Engineer: What surface does the binder cover on this nucleotidyltransferase family protein from Eubacteriales?

Analyst: A largely helical patch and its neighbouring loops, mixing nonpolar side chains with polar and acidic ones. All structures and binding effects here are computed from modelled interfaces, not measured.

Engineer: The target sequence is: MSRLGGVILAAGLSSRMKQFKPLMMIDGKSMIRHVIDLMCGAGAETIVVVTGHNRARIEAHLADAGVLFAFNPDYAHTQQLESLRIGLSALHGHADRILISPADVPLVSPQTVRDLLALSGDFVRPMYHAEAGHPVILDASFIPMLMTYDGPGGLRGAVESSGCILTELDVADRGTVLDNDTPEDFERLRRFFACSNAESER

The starting binder, a nanobody, is: QVQLVESGGGLVQAGGSLRLSCAASGFTVSEYAMAWYRQAPGKEREWVAAIDSNPNLTKYADSVKGRFTISRDNAKNTVYLQMNSLKPEDTAVYYCYVGLLHKYWGQGTQVTVSA

A model of the two together, with the target as the first chain:
Amino acid sequence: MSRLGGVILAAGLSSRMKQFKPLMMIDGKSMIRHVIDLMCGAGAETIVVVTGHNRARIEAHLADAGVLFAFNPDYAHTQQLESLRIGLSALHGHADRILISPADVPLVSPQTVRDLLALSGDFVRPMYHAEAGHPVILDASFIPMLMTYDGPGGLRGAVESSGCILTELDVADRGTVLDNDTPEDFERLRRFFACSNAESER
Amino acid sequence: QVQLVESGGGLVQAGGSLRLSCAASGFTVSEYAMAWYRQAPGKEREWVAAIDSNPNLTKYADSVKGRFTISRDNAKNTVYLQMNSLKPEDTAVYYCYVGLLHKYWGQGTQVTVSA
Repeated sequence: MSRLGGVILAAGLSSRMKQFKPLMMIDGKSMIRHVIDLMCGAGAETIVVVTGHNRARIEAHLADAGVLFAFNPDYAHTQQLESLRIGLSALHGHADRILISPADVPLVSPQTVRDLLALSGDFVRPMYHAEAGHPVILDASFIPMLMTYDGPGGLRGAVESSGCILTELDVADRGTVLDNDTPEDFERLRRFFACSNAESER
Repeated sequence: QVQLVESGGGLVQAGGSLRLSCAASGFTVSEYAMAWYRQAPGKEREWVAAIDSNPNLTKYADSVKGRFTISRDNAKNTVYLQMNSLKPEDTAVYYCYVGLLHKYWGQGTQVTVSA
């Protein structure tokens, strides 16, 4: 494994929040910057942020972050798989393995990502108490199948029906499943961050 | 409008070879991932091979790996499927596929492999 890339899915509408979710702040850093920092810390050399809703705000916010942008013009009407395809196309052969994460799962531990990267497989994902979490890792050799899959179930359908090697890792890291869809979720994230820092600073 | 036109199918004896062509119009083949699917009588359509916009990335179904090669010619806006060491179980209608804003299929070309 020679080159690690990243795709961050940030095309969603944030329709259940008053604020634009990827730019909401935890500890002085936007949620999307937490995800970028996680990927950079894991060794990602090329990171693509897939934009849609509020494209201009995200691109302005991240102008100094050294990431690439790819726009999903159909963000209001397409599923996560279409945004992922756009991001994978924009990587343009610059990665052998790809970390994939939504912009609203900001508090995954670096150790979790290192543990995931130590595993092989076409598709690697964390499992927290039987719930599939983020980030996931895609082997680049699966991209042509993923780009041309025309069956049901989106990414999950492609994985289940394709004969791909799916590798799952049981993790203790709740951050892998802690997203931000509602104001209650955001407060849960802030409390989780505070508790995690207190435990590590003993 | 986007169109995909397959050609090159026919009758061949087991162990033989065929090359299928998919001529595309309405888009540039080098900018998108493209695939071949096939459908045998009484079976569901199955994915066979795909080539990414990065031509170094190709993928094959296990049943055809090592025997089939997908490629493209950007100047002719055409994708190919070179099929070698053909077996009777390769008998099917072969379809070219691209996913753009909408999903596009060719009309298909029949491949028949006799024992």

Numbering runs sequentially along each chain, with no antibody scheme. Each design is made from the best so far, the incumbent, and compared with it. What does N54->P in CDR2 do?

Analyst: Predicted affinity rises, and this becomes the incumbent. N54 grazes the target's H92 and G93, while proline only grazes H92. The contacts don't explain the gain, though proline may steady the binder's loop.

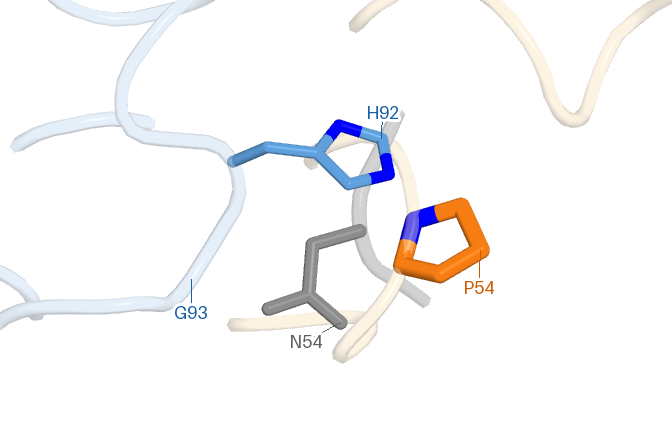
N54->P beside target H92 and G93, with the old side chain gray, the new one orange and target residues blue. Dashes in these pictures mark polar contacts in a single prediction; a bond that most other predictions lack is treated as absent in the text.

Engineer: And A33->G in CDR1?

Analyst: It is predicted to weaken binding greatly. Alanine's methyl rests against the target's M147, whereas glycine loses that contact and only brushes T148. The methyl probably fills useful space, and glycine may also loosen the backbone.

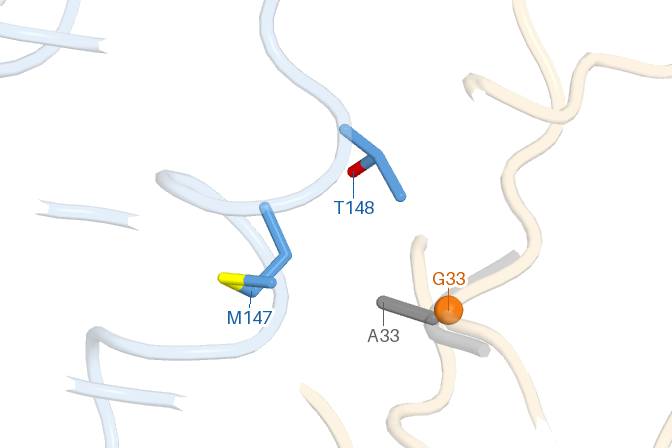
A33->G with target M147 and T148.

Engineer: What about D52->W in CDR2?

Analyst: The modelled interaction gets much weaker. Aspartate sits against the target's P144, and tryptophan reaches L88, S89, I143 and M147 as well. More contact need not mean a better fit: the ring may crowd the site, or the aspartate may supply something it cannot.

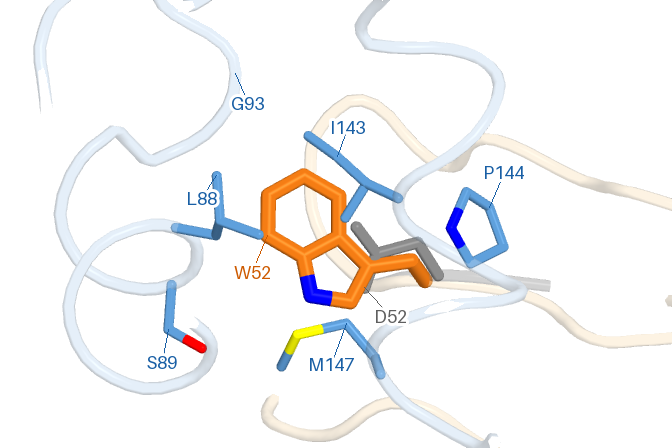
D52->W among target L88, S89, G93, I143, P144 and M147.

Engineer: How do I51->V in CDR2 and K103->D in CDR3 fare together?

Analyst: Predicted affinity falls sharply, and the binder has no reliable placement. In the incumbent, I51 hardly meets the target's P144, while K103 forms a salt bridge with the target's D150. Putting an acid opposite an acid is a plausible cause, but the two mutations aren't separated.

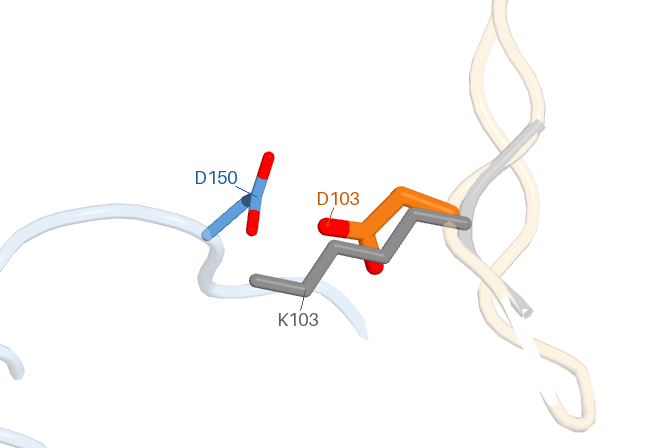
K103->D near target D150, with the variant laid onto the earlier design's pose.

Engineer: And I51->R alone?

Analyst: That is expected to hurt. Both side chains only skim the target's P144, so the contacts offer no explanation. Isoleucine here commonly faces the nanobody's own core, where a charge would fit poorly.

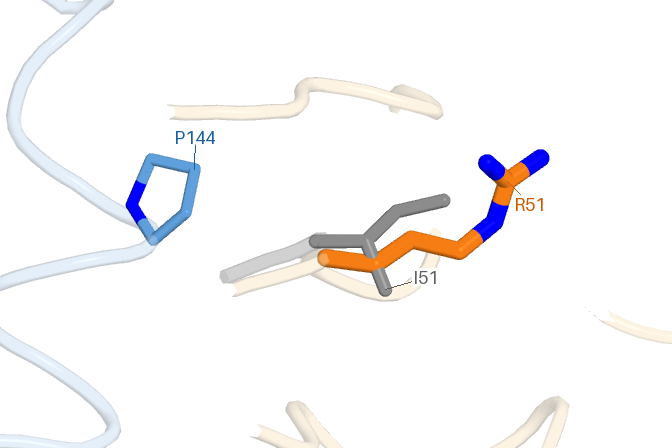
I51->R near target P144.

Engineer: What comes of A35->L in CDR1 with L57->I in CDR2?

Analyst: The pair is predicted to diminish binding severely, leaving no trustworthy pose. In the incumbent, A35 lies against the target's T148, and L57 against A140 and P144. Leucine may be too large for the first spot and isoleucine the wrong shape for the second, but neither can be singled out.

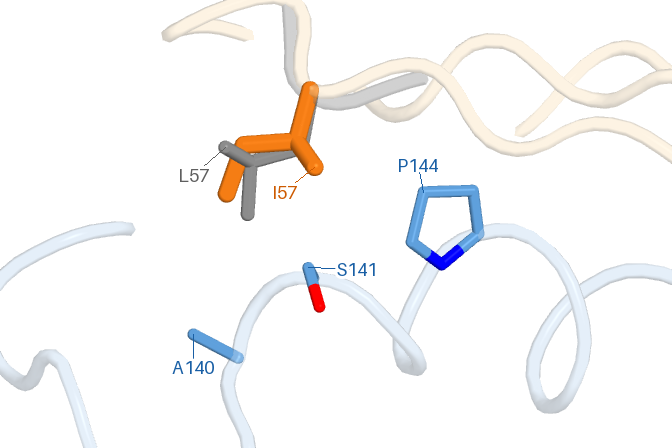
L57->I near target A140, S141 and P144, with the variant laid onto the earlier design's pose.

Engineer: How about T58->K in CDR2 with K103->V?

Analyst: Predicted affinity drops a long way. Binder position 58 stays at the fringe of the target's S141 and P144 with either residue. Valine at 103 loses the salt bridge and scarcely reaches the target's D150. That points to the missing charge, although K103 again changes alongside another residue.

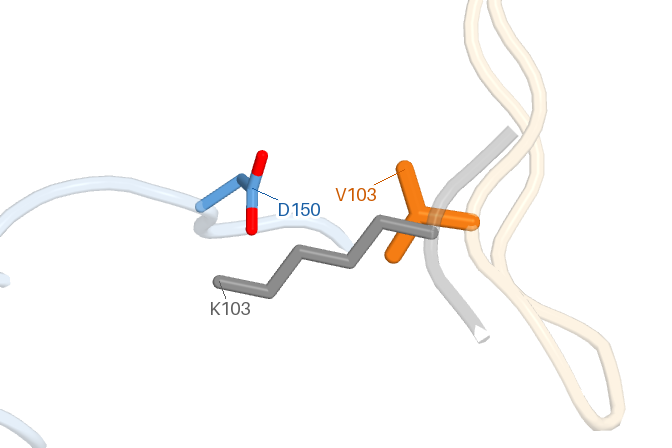
K103->V opposite target D150.

Engineer: What happens with Y97->F in CDR3?

Analyst: The modelled interaction gets weaker. Both rings lie against the target's T148 and D150, so the contacts don't show why. Tyrosine's hydroxyl may suit these polar surroundings, though no hydrogen bond from it is evident.

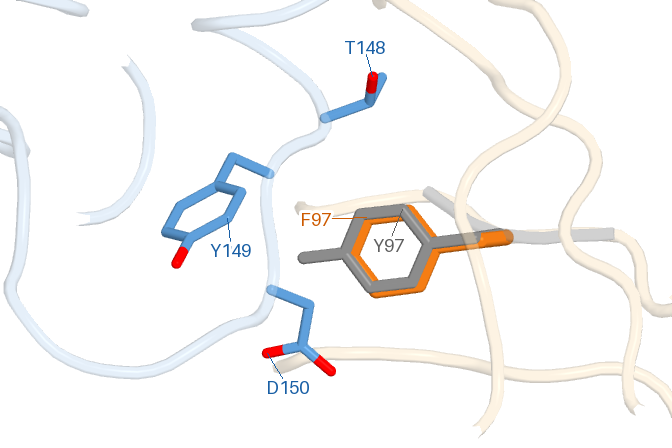
Y97->F beside target T148, Y149 and D150.

Engineer: And P55->T in CDR2 with G99->L in CDR3?

Analyst: Together they are predicted to strengthen binding, and both enter the incumbent. Threonine touches the target's G93 more lightly than proline does. G99 has no consistent partner, but leucine settles against the target's R85, whose long side chain offers some nonpolar surface. That new contact could explain the gain, but neither mutation appears alone.

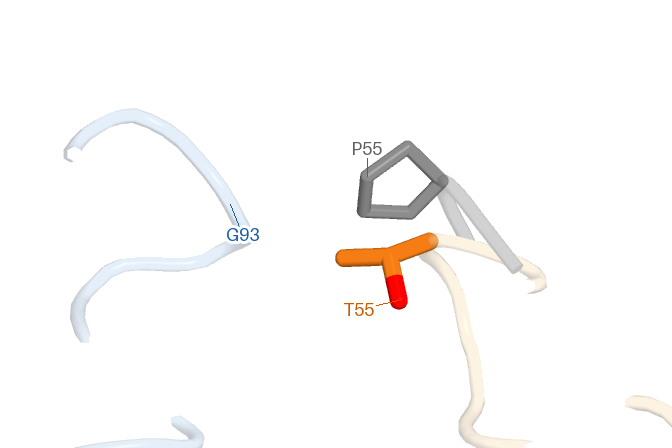
P55->T next to target G93.

Engineer: What does Y97->V do?

Analyst: It is expected to hurt badly, and the pose becomes uncertain. Tyrosine spans the target's T148 and D150, which a short, branched valine probably cannot do. Since phenylalanine costs less, the ring seems to matter more than the hydroxyl.

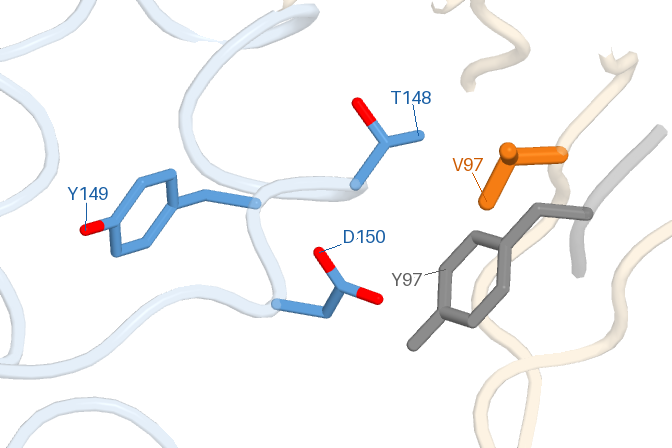
Y97->V with target T148, Y149 and D150.

Engineer: What about L57->I with H102->K in CDR3?

Analyst: Predicted affinity falls. Isoleucine keeps the target's P144 but loses A140, and the binder's K59 loses its contact with the target's F142. Neither residue at binder position 102 engages the target consistently. The visible losses are around CDR2, though H102->K could still contribute.

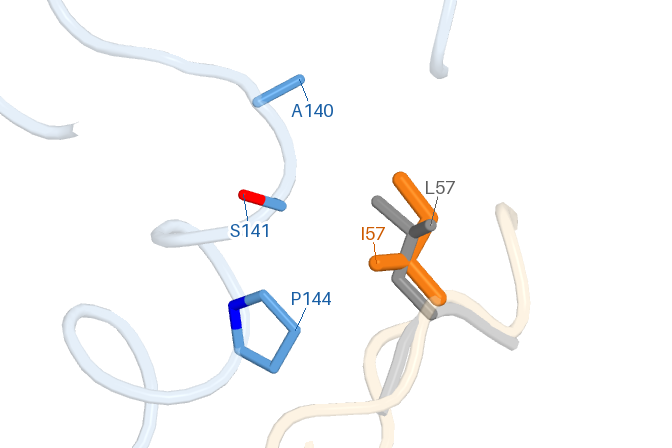
L57->I beside target A140, S141 and P144.

Engineer: And D52->S?

Analyst: It is predicted to weaken binding substantially. Serine still meets the target's P144, and the binder's T55 even gains contact with the target's G93, so the contacts don't account for it. With larger and smaller replacements both faring poorly, aspartate may have a specific role, perhaps shaping CDR2.

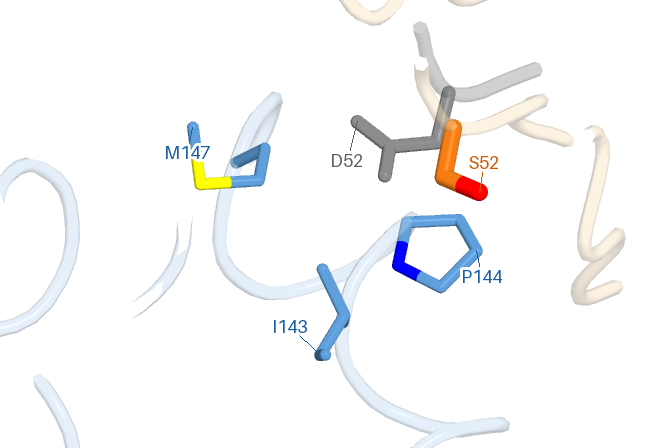
D52->S near target I143, P144 and M147.

Engineer: How does L57->V fare?

Analyst: The modelled interaction becomes far weaker. Like isoleucine, valine holds the target's P144 and gives up A140, and this time the mutation stands alone. Both branch right beside the backbone, whereas leucine branches farther out, which probably lets it cover both residues.

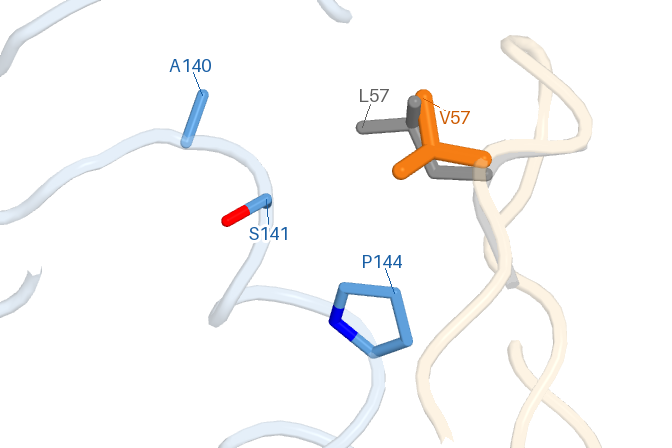
L57->V beside target A140, S141 and P144.

Engineer: What about A50->S in CDR2?

Analyst: Predicted affinity falls steeply. Alanine nestles against the target's P144 and T148. Serine stays against P144 and adds hydrogen bonds to its backbone and to T148, but the binder's W47 loses its own hydrogen bond to T148. The new hydroxyl seems to displace an existing partner, and burying it may cost more than it returns.

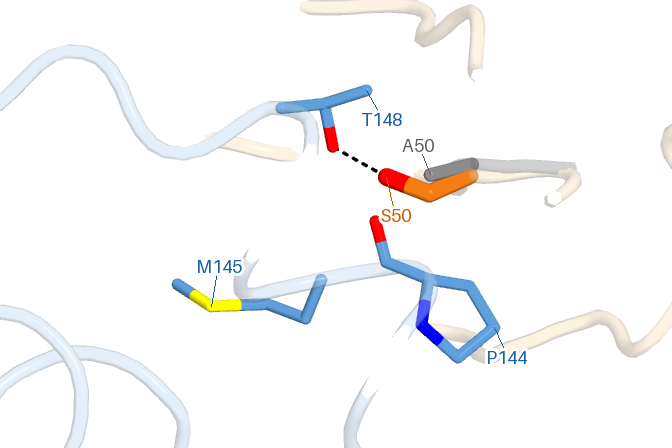
A50->S with target P144, M145 and T148.

Engineer: And A33->S combined with Y97->F?

Analyst: Predicted binding is essentially unchanged, so the incumbent stays. Serine keeps the contact with the target's M147, and phenylalanine those with T148 and D150. Y97->F alone is unfavorable in an earlier incumbent, so either serine offsets it or the changed background tolerates it. Unlike glycine, serine retains a side-chain carbon to set against M147.

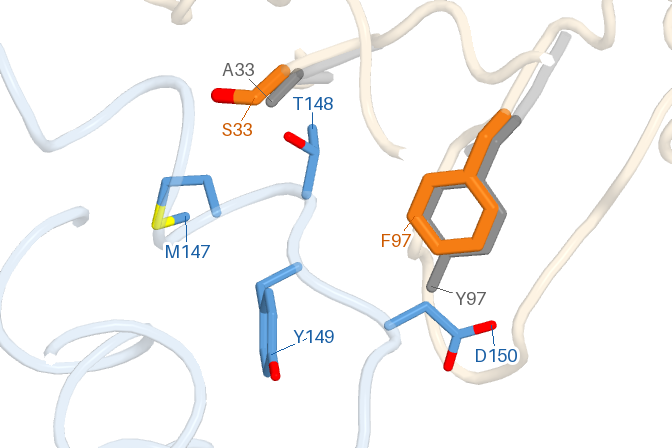
Y97->F and A33->S with target M147, T148, Y149 and D150.

Engineer: What does A35->S do?

Analyst: It is predicted to diminish binding heavily, with no dependable pose to inspect. Alanine sits against the target's T148. Given the pair containing leucine here too, the spot may need a side chain that is both small and nonpolar.

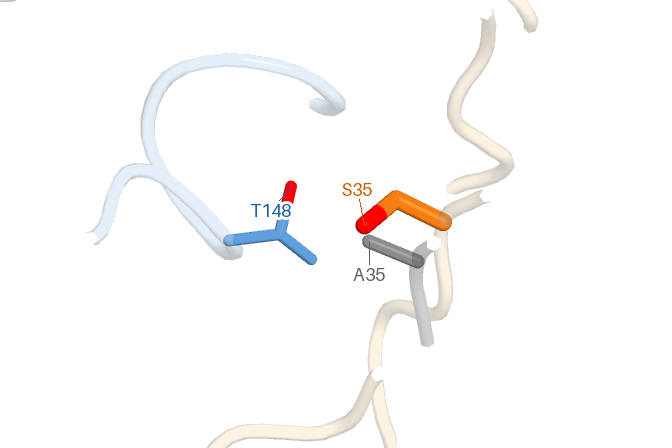
A35->S near target T148.

Engineer: And K59->R in CDR2?

Analyst: This is predicted to boost binding, and it joins the incumbent. Lysine lies along the target's F142 and P144. Arginine keeps both, adding a salt bridge with D122 and hydrogen bonds to the backbone of S141 and G163. The charge is the same, but arginine's broad guanidinium group can serve several acceptors at once, which likely explains the gain.

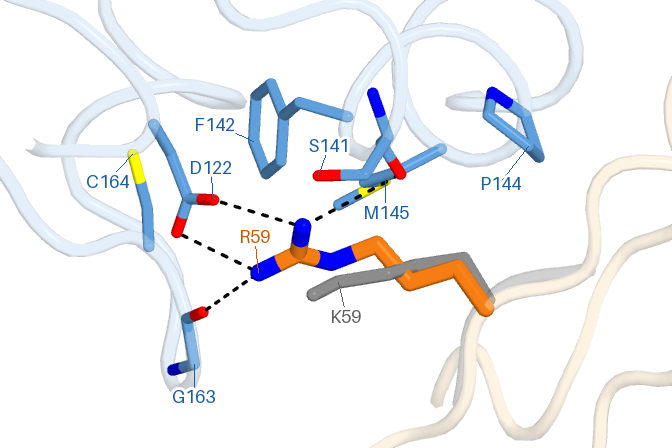
K59->R among target D122, S141, F142, P144, M145, G163 and C164.

Engineer: What about M34->H in CDR1?

Analyst: Predicted affinity holds about level, and the incumbent keeps methionine. Either residue makes only glancing contact with the target's T148, consistent with a side chain that points away from the interface.

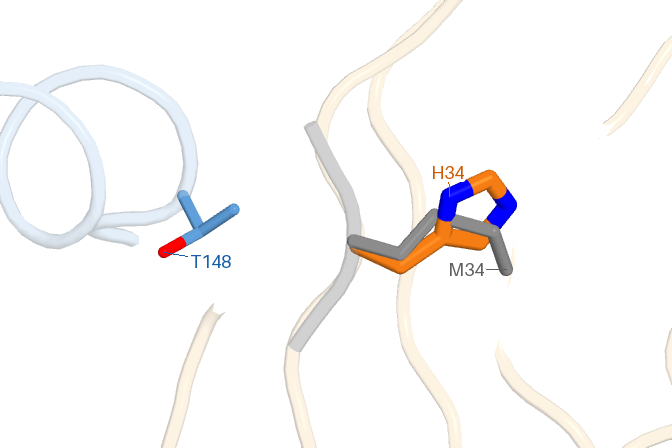
M34->H near target T148.

Engineer: Which design comes out best overall?

Analyst: The one carrying N54->P, P55->T, K59->R and G99->L. Its predicted binding is much stronger than the starting design's, and its interface is modelled with confidence. In it, the binder's P54 rests against the target's H92.

Its sequence is: QVQLVESGGGLVQAGGSLRLSCAASGFTVSEYAMAWYRQAPGKEREWVAAIDSPTNLTRYADSVKGRFTISRDNAKNTVYLQMNSLKPEDTAVYYCYVLLLHKYWGQGTQVTVSA

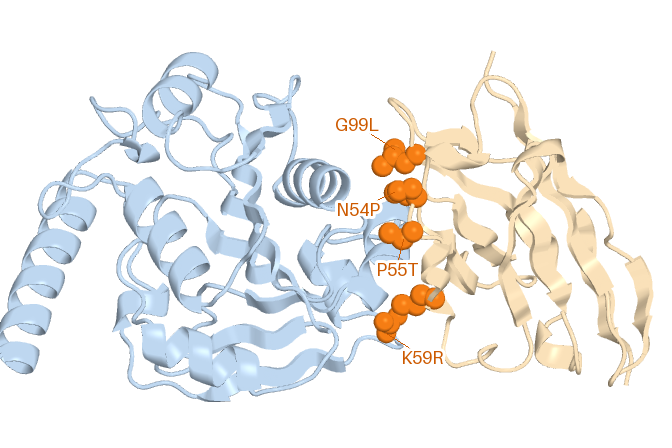
The whole final complex, with the target pale blue, the binder pale orange and side chains that differ from the start as orange spheres.

Engineer: So what does this target want from a binder?

Analyst: The predictions favor a close fit around the target's P144, M147 and T148. That means alanine at binder positions 35 and 50, a small side chain at 33, aspartate at 52, leucine at 57 and an aromatic ring at 97, with tyrosine the safer choice.

The binder's framework contributes too, though no design varies it. Y37 hydrogen-bonds to the backbone of the target's T148 and D150, W47 touches M145 and hydrogen-bonds to T148, and W105 lies against D150.

Around that centre, the predictions favor positive charges facing the target's acids: arginine at binder position 59 for D122, and probably lysine at 103 for D150. They also favor proline at 54 and, as a pair, threonine at 55 with leucine at 99, which reaches the target's R85.

They argue against glycine at binder position 33, serine at 35 or 50, arginine at 51, tryptophan or serine at 52, and valine at 57 or 97. Extra contacts and hydrogen bonds appear to help most when they leave the existing ones intact.